Nanobody substitutions against ribosomal RNA small subunit methyltransferase G

The nanobody covers a largely helical surface of ribosomal RNA small subunit methyltransferase G from Mycoplasmatota. Several phenylalanines give this surface a hydrophobic patch, bordered by charged side chains and an asparagine-rich loop. All structures and outcomes here are computed predictions, and none comes from a laboratory measurement.

Target sequence: MYKRLVQEFFPKLDFENLEKYVNLIEFSNKNFNLTAFSGDILWKEGIFESIFTMNFIVGLVNNKENKKLKILDIGAGSGFPSIPFLITNPEIELTISESMQKRCQFLKDVSEKLDLKFNLICKPVQEINPQKFDIITARAVANLEKLEKITKKIHFPKTLLAFIKGPKVFNEVQNCKNCNYKIIKVNNNINKKIFIAFKQVS

Starting nanobody: EVQLVESGGGLVQAGGSLRLSCAASGSISDAVIMGWYRQAPGKQRVVVASIMSGGLTRYSNSVKGRFTISRDNAKNTVYLQMNSLKPEDTAVYYCWLVTGDYRPYWGQGTQVTVSS

Folding the sequences together gives this model.
């Protein structure tokens, strides 16, 4: 169902690259537990929702100068949300921070087999050399208090912090001291609610 | 539900321009993706351009640099500006969108004919 939706609504080249990526995930899942997603759920929650949600996040940035956005994705695992977004928006400059060795090797394989250009840092985000990103994002990594702490060294002026969350985000904001995250609902889907907790570093 | 009506098609000489419009019967502010695809005689449908809720756009390689997709939420309208038209652009052009509940809607299509 969702594979056909992606096929019908994205350019042929984008769909072919997304399909190669899905095939790599499914092959790697047979060898080790890369992700819990498989089949139609992989196309829905791995592919379609990643692209849609990242597009929403990028829309929060004032990019009047049409500059190449520098994006950090923390703990991407199999590459969600940022790899599907990169495939469909190759003009971004993507960096992935991933600390698990097997997941990091998978991401190296994705880069090589899809000829997909991104910076891969096989370390926890706390250990990367500080540098400015336009957007810092994460999906299914940690609560907001933890994310605030582990990203502290890369909070540069004008950086957008934008974290993908479920409904528990409202409790997380209450429990995060000195966290001034705004919460916005990304979709109107009654069955699954996706929220972005975001703030711009001043 | 949402009804889509395309307009702005017609006959144009190669090198010319057309602007397609797609008027929606309801608000498009909660659409997650909108776009255009085309079908030439005897060919499969191909995606031409898409625009997502955050404003990012994608184009097929055959139209990149010549076509521009845009949206006007106040008018509930999606546009396709087509410049430097070629005979190969001759097709029926269809508007589509996907709403926030992930339901797709399609228009009836508008004919674009590019003569040499």

Residues are numbered sequentially along each chain, without an antibody numbering scheme. In the starting design, binder I33, V47, W96 and V98 gather around target F9, while binder V32 rests on target F52. In CDR2, M52 lies against target F10, I51 and N55, L56 meets target V58 and F85, and R58 forms a salt bridge with target D14. In CDR3, Y102 contacts target Y2, K44 and F48 and hydrogen bonds to N187. Each mutant is made from and compared with the parent, meaning the best design up to that point.

1. G to R at position 100, in CDR3, is expected to enhance affinity. The glycine only grazes target loop residues N187, N188 and N189. The arginine lies against target F56 and hydrogen bonds to the backbone of K185 and V186, while its own backbone pairs with that of N188. Its long side chain and hydrogen bond donors suit exposed backbone carbonyls, which probably explains the gain. Elsewhere, binder R58 trades its contacts with target T88 for one with P90. This mutant becomes the parent.

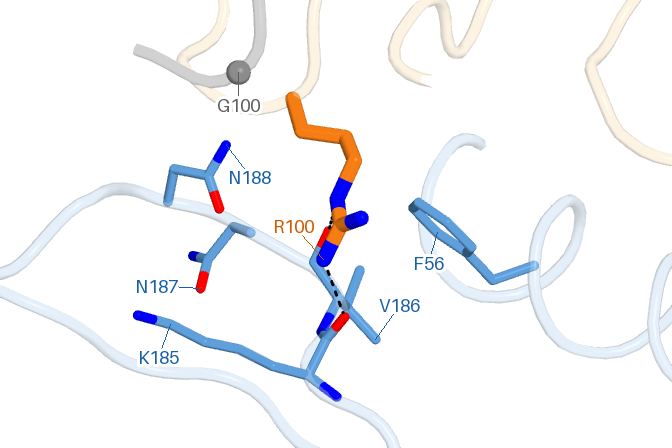
G to R at position 100 near target F56, K185, V186 and N188, with the old side chain in gray, the new one in orange and target residues in blue. In every panel, a dashed line is a polar contact in that particular model; only those that persist from model to model count as bonds in the text.

2. G to L at position 54 and Y to R at position 59, both in CDR2, have a strongly negative predicted effect. In the parent, the backbone of binder G54 hydrogen bonds to target N55, and binder Y59 brushes target P11. The mutant cannot be placed reliably on the target, so its contacts are unknown. A leucine may crowd the helix around N55, but either substitution could be responsible. Neither is kept.

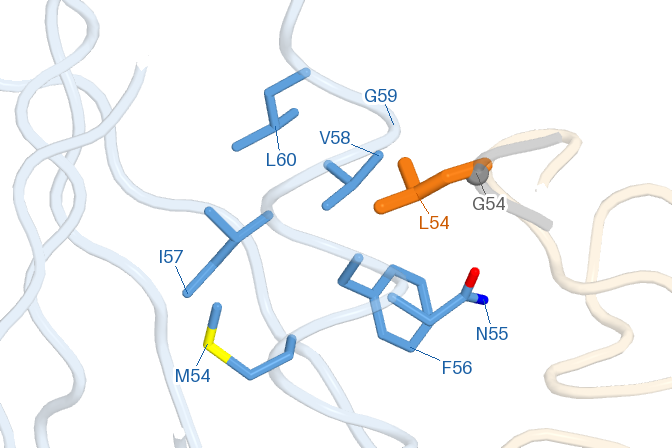
G to L at position 54, with the mutant overlaid on the parent's pose beside target N55, V58 and G59.

3. S to I at position 53 (CDR2), together with T to G at position 99 (CDR3), is predicted to stabilize the complex greatly. The serine hydrogen bonds to target N55 through both backbone and side chain, whereas the isoleucine rests against target N55 and F56. Position 99 has only marginal contact with target F52 before and after. Covering an aromatic ring with a nonpolar side chain is a plausible source of the gain, although the glycine could also help by letting CDR3 adjust. Both substitutions are carried forward.

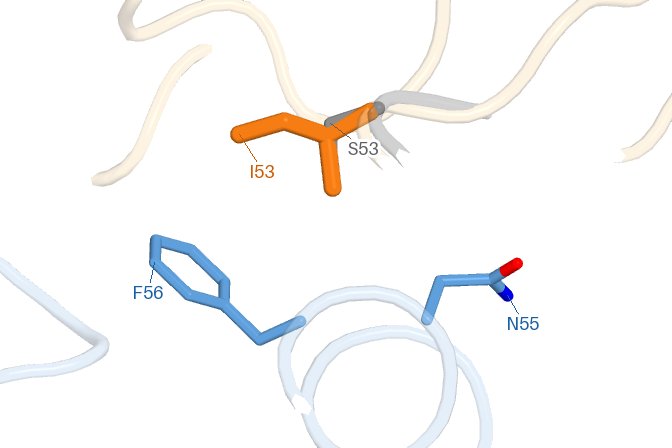
S to I at position 53, next to target N55 and F56.

4. For R to A at position 100 with Y to L at position 102, the predicted effect is strongly negative. Alanine gives up the arginine's contacts with target F56, K185, V186 and N188, forming a backbone hydrogen bond with N189 instead. The parent's Y102 sits among target Y2, F48, E49, F52, N187 and I190 and hydrogen bonds to E49 and N187. Leucine retains only the packing against Y2, F48 and I190. Both positions lose polar contacts, so their shares of the loss cannot be separated, and the parent stays.

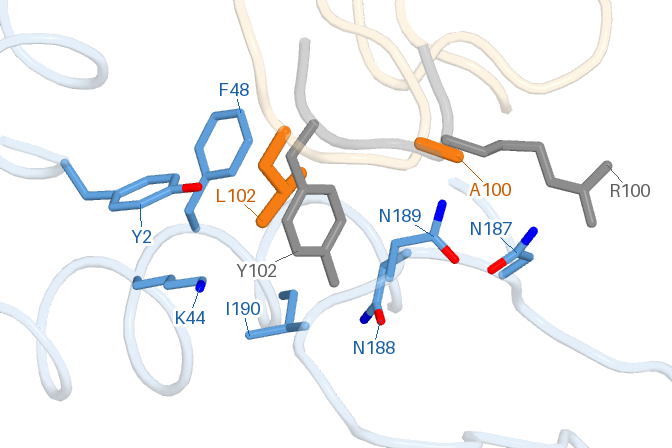
R to A at position 100 and Y to L at position 102, with target Y2, F48 and N187 to I190.

5. Y to L at position 102, made alone, is expected to reduce affinity sharply. Of the tyrosine's partners, the leucine reaches only target F48, and the hydrogen bonds to E49 and N187 disappear. Binder R100 also stops packing against target N188. This substitution is therefore damaging even with the arginine present, perhaps because leucine offers neither a flat ring nor a hydroxyl to a site that is partly aromatic and partly polar. The tyrosine is retained.

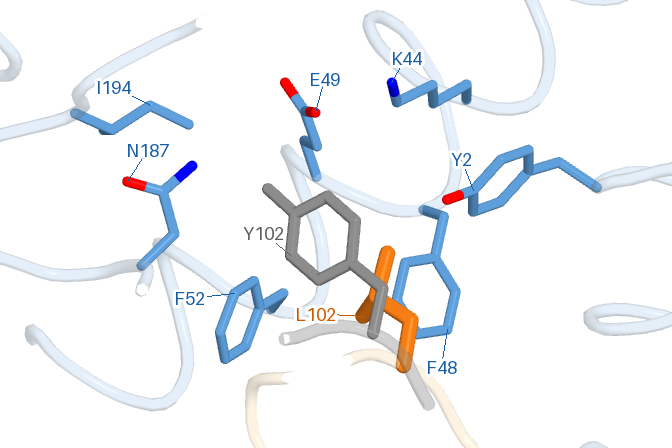
Y to L at position 102, among target Y2, F48, E49, F52 and N187.

6. R to N at position 58 (CDR2) and V to Y at position 98 (CDR3) are predicted to destabilize the complex severely. In the parent, binder R58 pairs with target D14, hydrogen bonds to the T88 backbone and lies along T88 and P90, while binder V98 contacts target F9. No dependable binding arrangement emerges for the mutant. Neutral asparagine cannot make the salt bridge, and tyrosine may be too bulky beside F9, but neither explanation is tested separately. Both substitutions are dropped.

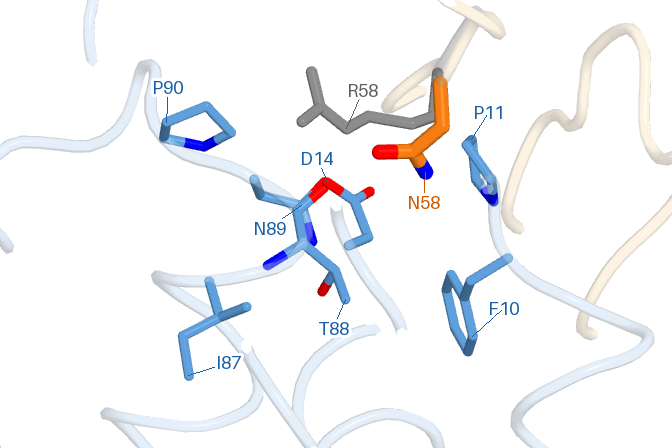
R to N at position 58, with target P11, D14, T88 and P90.

7. M to L at position 52 plus I to S at position 53, both in CDR2, is expected to reduce affinity substantially. Leucine contacts target N55 as methionine does, but the restored serine hardly reaches target N55 and F56. CDR3 also shifts: binder R100 loses its packing against target N188, and Y102 loses its N187 hydrogen bond and I190 contact. The result fits a useful role for isoleucine, though replacing flexible methionine with branched leucine may contribute. The parent is unchanged.

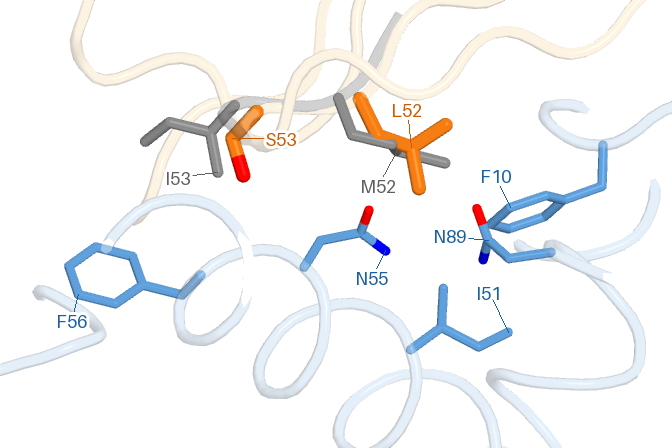
M to L at position 52 and I to S at position 53, near target F10, I51, N55 and F56.

8. Combining G to V at position 54 with W to Y at position 96 has a large negative predicted effect. The parent's G54 skims target N55, V58 and G59, and its W96, in CDR3, lies against target F9. The mutant's placement is too uncertain to read contacts from. As in mutant 2, a side chain at 54 may lack room beside the helix, but the smaller ring at 96 could also cover F9 less well. The mutant is set aside.

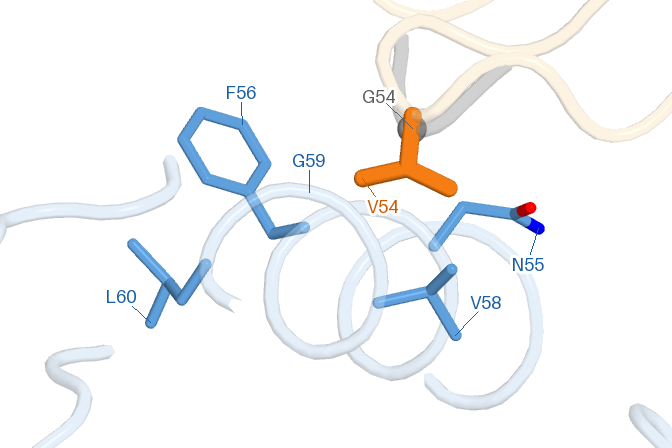
G to V at position 54, with the mutant superimposed on the parent's pose near target N55, V58 and G59.

9. With I to M at position 33 (CDR1) and G to L at position 99 (CDR3), the predicted effect is positive. The parent's isoleucine contacts only target F10, whereas methionine reaches F9, F10 and F52. Leucine at 99, like glycine, stays at the fringe of target F52. Binder L56 gains contact with target L69, and binder I53 loses contact with target F56. A flexible methionine fitting between aromatic rings is a reasonable explanation, although its contribution is not isolated. Both substitutions enter the parent.

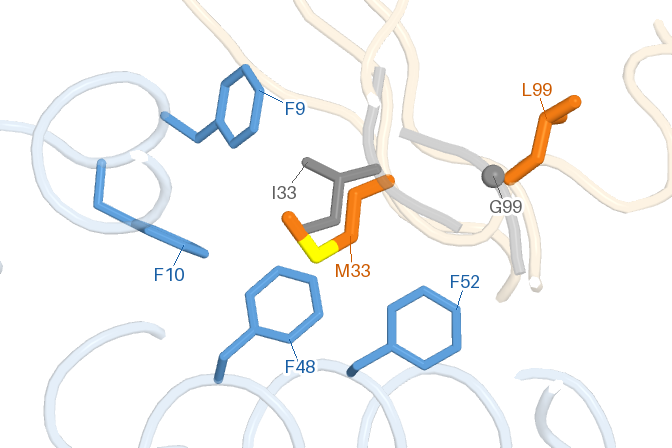
I to M at position 33 and G to L at position 99, with target F9, F10, F48 and F52.

10. R to S at position 100 with Y to L at position 102 is predicted to destabilize the complex markedly. Serine touches target N187 and hydrogen bonds to its backbone, but the arginine's bonds to K185, V186 and N188 are gone. Leucine keeps nonpolar contact with target Y2, F48, F52 and I190 while losing the bonds to E49 and N187. Binder M33, V47 and L56 also lose some packing. The new serine bond apparently cannot offset these losses, and neither substitution is kept.

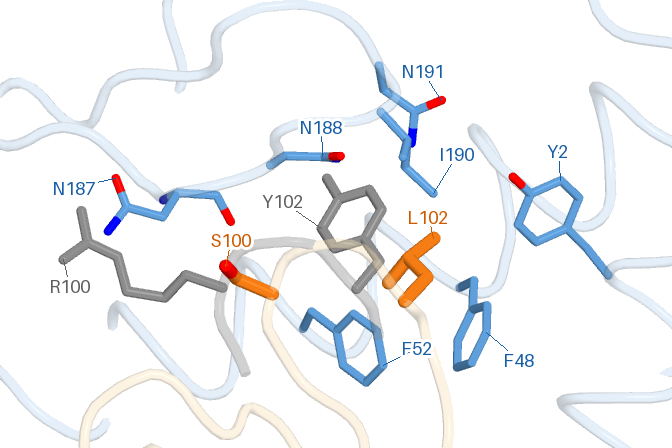
R to S at position 100 and Y to L at position 102, beside target Y2, F48, F52, N187 and I190.

11. R to Y at position 100 is expected to reduce affinity greatly. Tyrosine still leans on target N188 but makes none of the hydrogen bonds to K185, V186 or N188. Other contacts rearrange: binder M33 moves from target F52 to F48, binder I53 regains target F56, and binder Y102 loses packing against target N187. This single substitution shows that position 100 matters in its own right, and suggests that bulk cannot replace arginine's hydrogen bonding. The arginine stays.

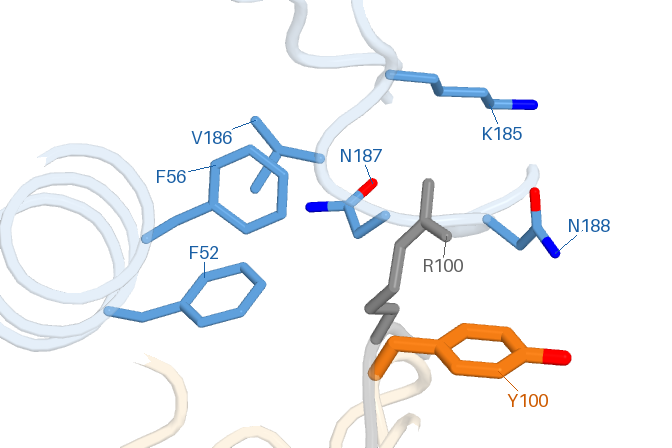
R to Y at position 100, alongside target F56 and K185 to N188.

12. Y to S at position 102 has a negative predicted effect. Serine makes only glancing contact with target F48, giving up the tyrosine's packing and its bonds to E49 and N187. Binder R100 also loses its backbone bond with target N188. Serine's hydroxyl probably sits too close to the backbone to reach the same partners. The drop is milder than leucine's in mutant 5, made from an earlier parent, and the contacts do not explain why. The substitution is discarded.

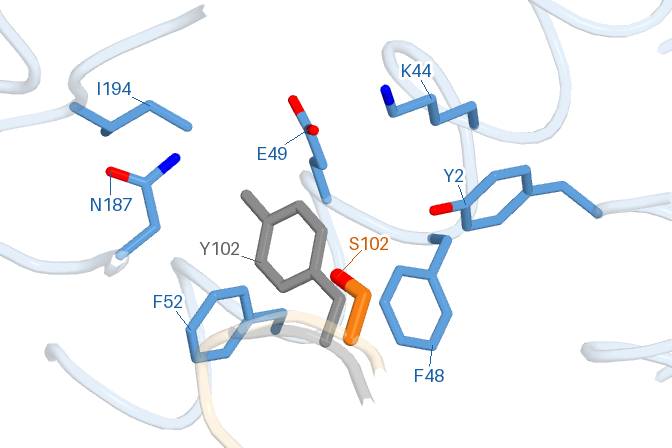
Y to S at position 102, with target Y2, F48, E49, F52 and N187.

13. M to F at position 33 and R to H at position 58 are predicted to destabilize the complex considerably. Phenylalanine keeps target F10 and F52 and adds F48 and I51, but leaves F9. Histidine hydrogen bonds to target N89 and the T88 backbone, in place of the arginine's D14 salt bridge and its contacts with P11 and P90. Losing the charge pair or forcing a rigid ring into the aromatic patch could each outweigh the new contacts. The parent is retained.

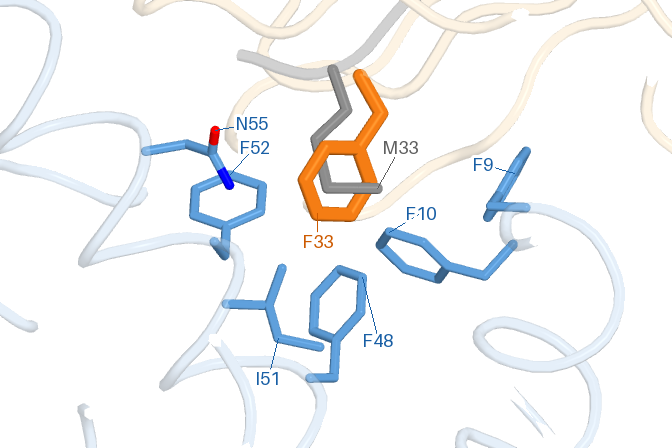
M to F at position 33, among target F9, F10, F48, I51 and F52.

14. For M to I at position 33 with Y to F at position 102, the predicted effect is strongly negative. Isoleucine contacts target F10 and F52 but misses F9. Phenylalanine preserves most of the tyrosine's packing, yet it loses contact with target N187 and has no hydroxyl to bond with E49 or N187. This suggests that the ring alone is insufficient, although the reversion at 33 may share the blame. Neither substitution is carried forward.

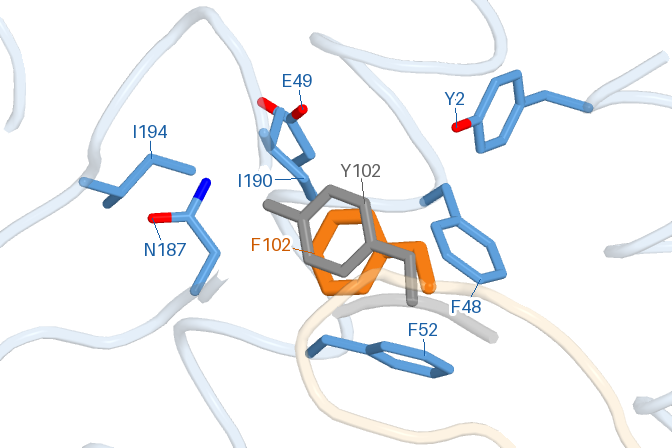
Y to F at position 102, near target Y2, F48, E49, F52, N187 and I190.

15. G to N at position 54 together with Y to I at position 102 is expected to reduce affinity steeply. The mutant has no trustworthy modelled position on the target. It adds a side chain where binder G54 skirts target N55, V58 and G59, and removes the ring and hydroxyl that engage target F48, E49 and N187. Either change could account for the loss, so the cause remains open. The parent stays.

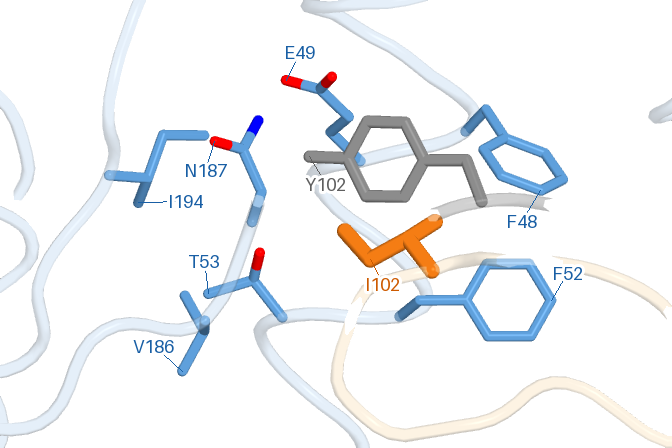
Y to I at position 102, with target F48, E49, F52 and N187.

The best design overall is mutant 9. Relative to the start, it carries I to M at position 33, S to I at position 53, T to L at position 99 and G to R at position 100. Together these are expected to enhance affinity greatly, and the interface is predicted with confidence.

Final nanobody: EVQLVESGGGLVQAGGSLRLSCAASGSISDAVMMGWYRQAPGKQRVVVASIMIGGLTRYSNSVKGRFTISRDNAKNTVYLQMNSLKPEDTAVYYCWLVLRDYRPYWGQGTQVTVSS

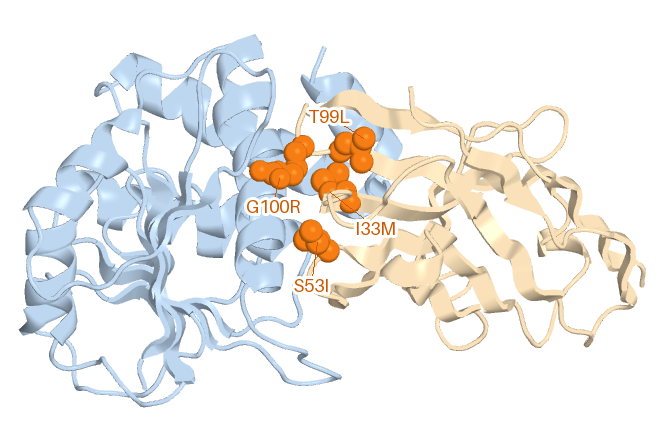
The whole final complex, with the target in pale blue, the binder in pale orange and side chains that differ from the start as orange spheres.

The predictions favor a binder that covers the target's phenylalanines with nonpolar side chains and makes polar contacts around them. Binder V32, M33, V47, M52, W96, V98, P104 and W106 collectively cover target F9, F10 and F52, while binder L56 meets target V58, L69 and F85. The clearest preferences, each supported by single substitutions, are arginine at 100, for hydrogen bonds to the target backbone, and tyrosine at 102, whose ring and hydroxyl suit target F48, F52, E49 and N187. Every replacement tried for either has a negative predicted effect.

Paired substitutions give weaker support for flexible methionine at 33, hydrophobic isoleucine at 53 and positively charged arginine at 58, opposite target D14. The final contacts show no clear role for binder I53 or L99. With the same caution, the predictions favor keeping glycine at 54 and avoiding aromatic rings at 33 and 98.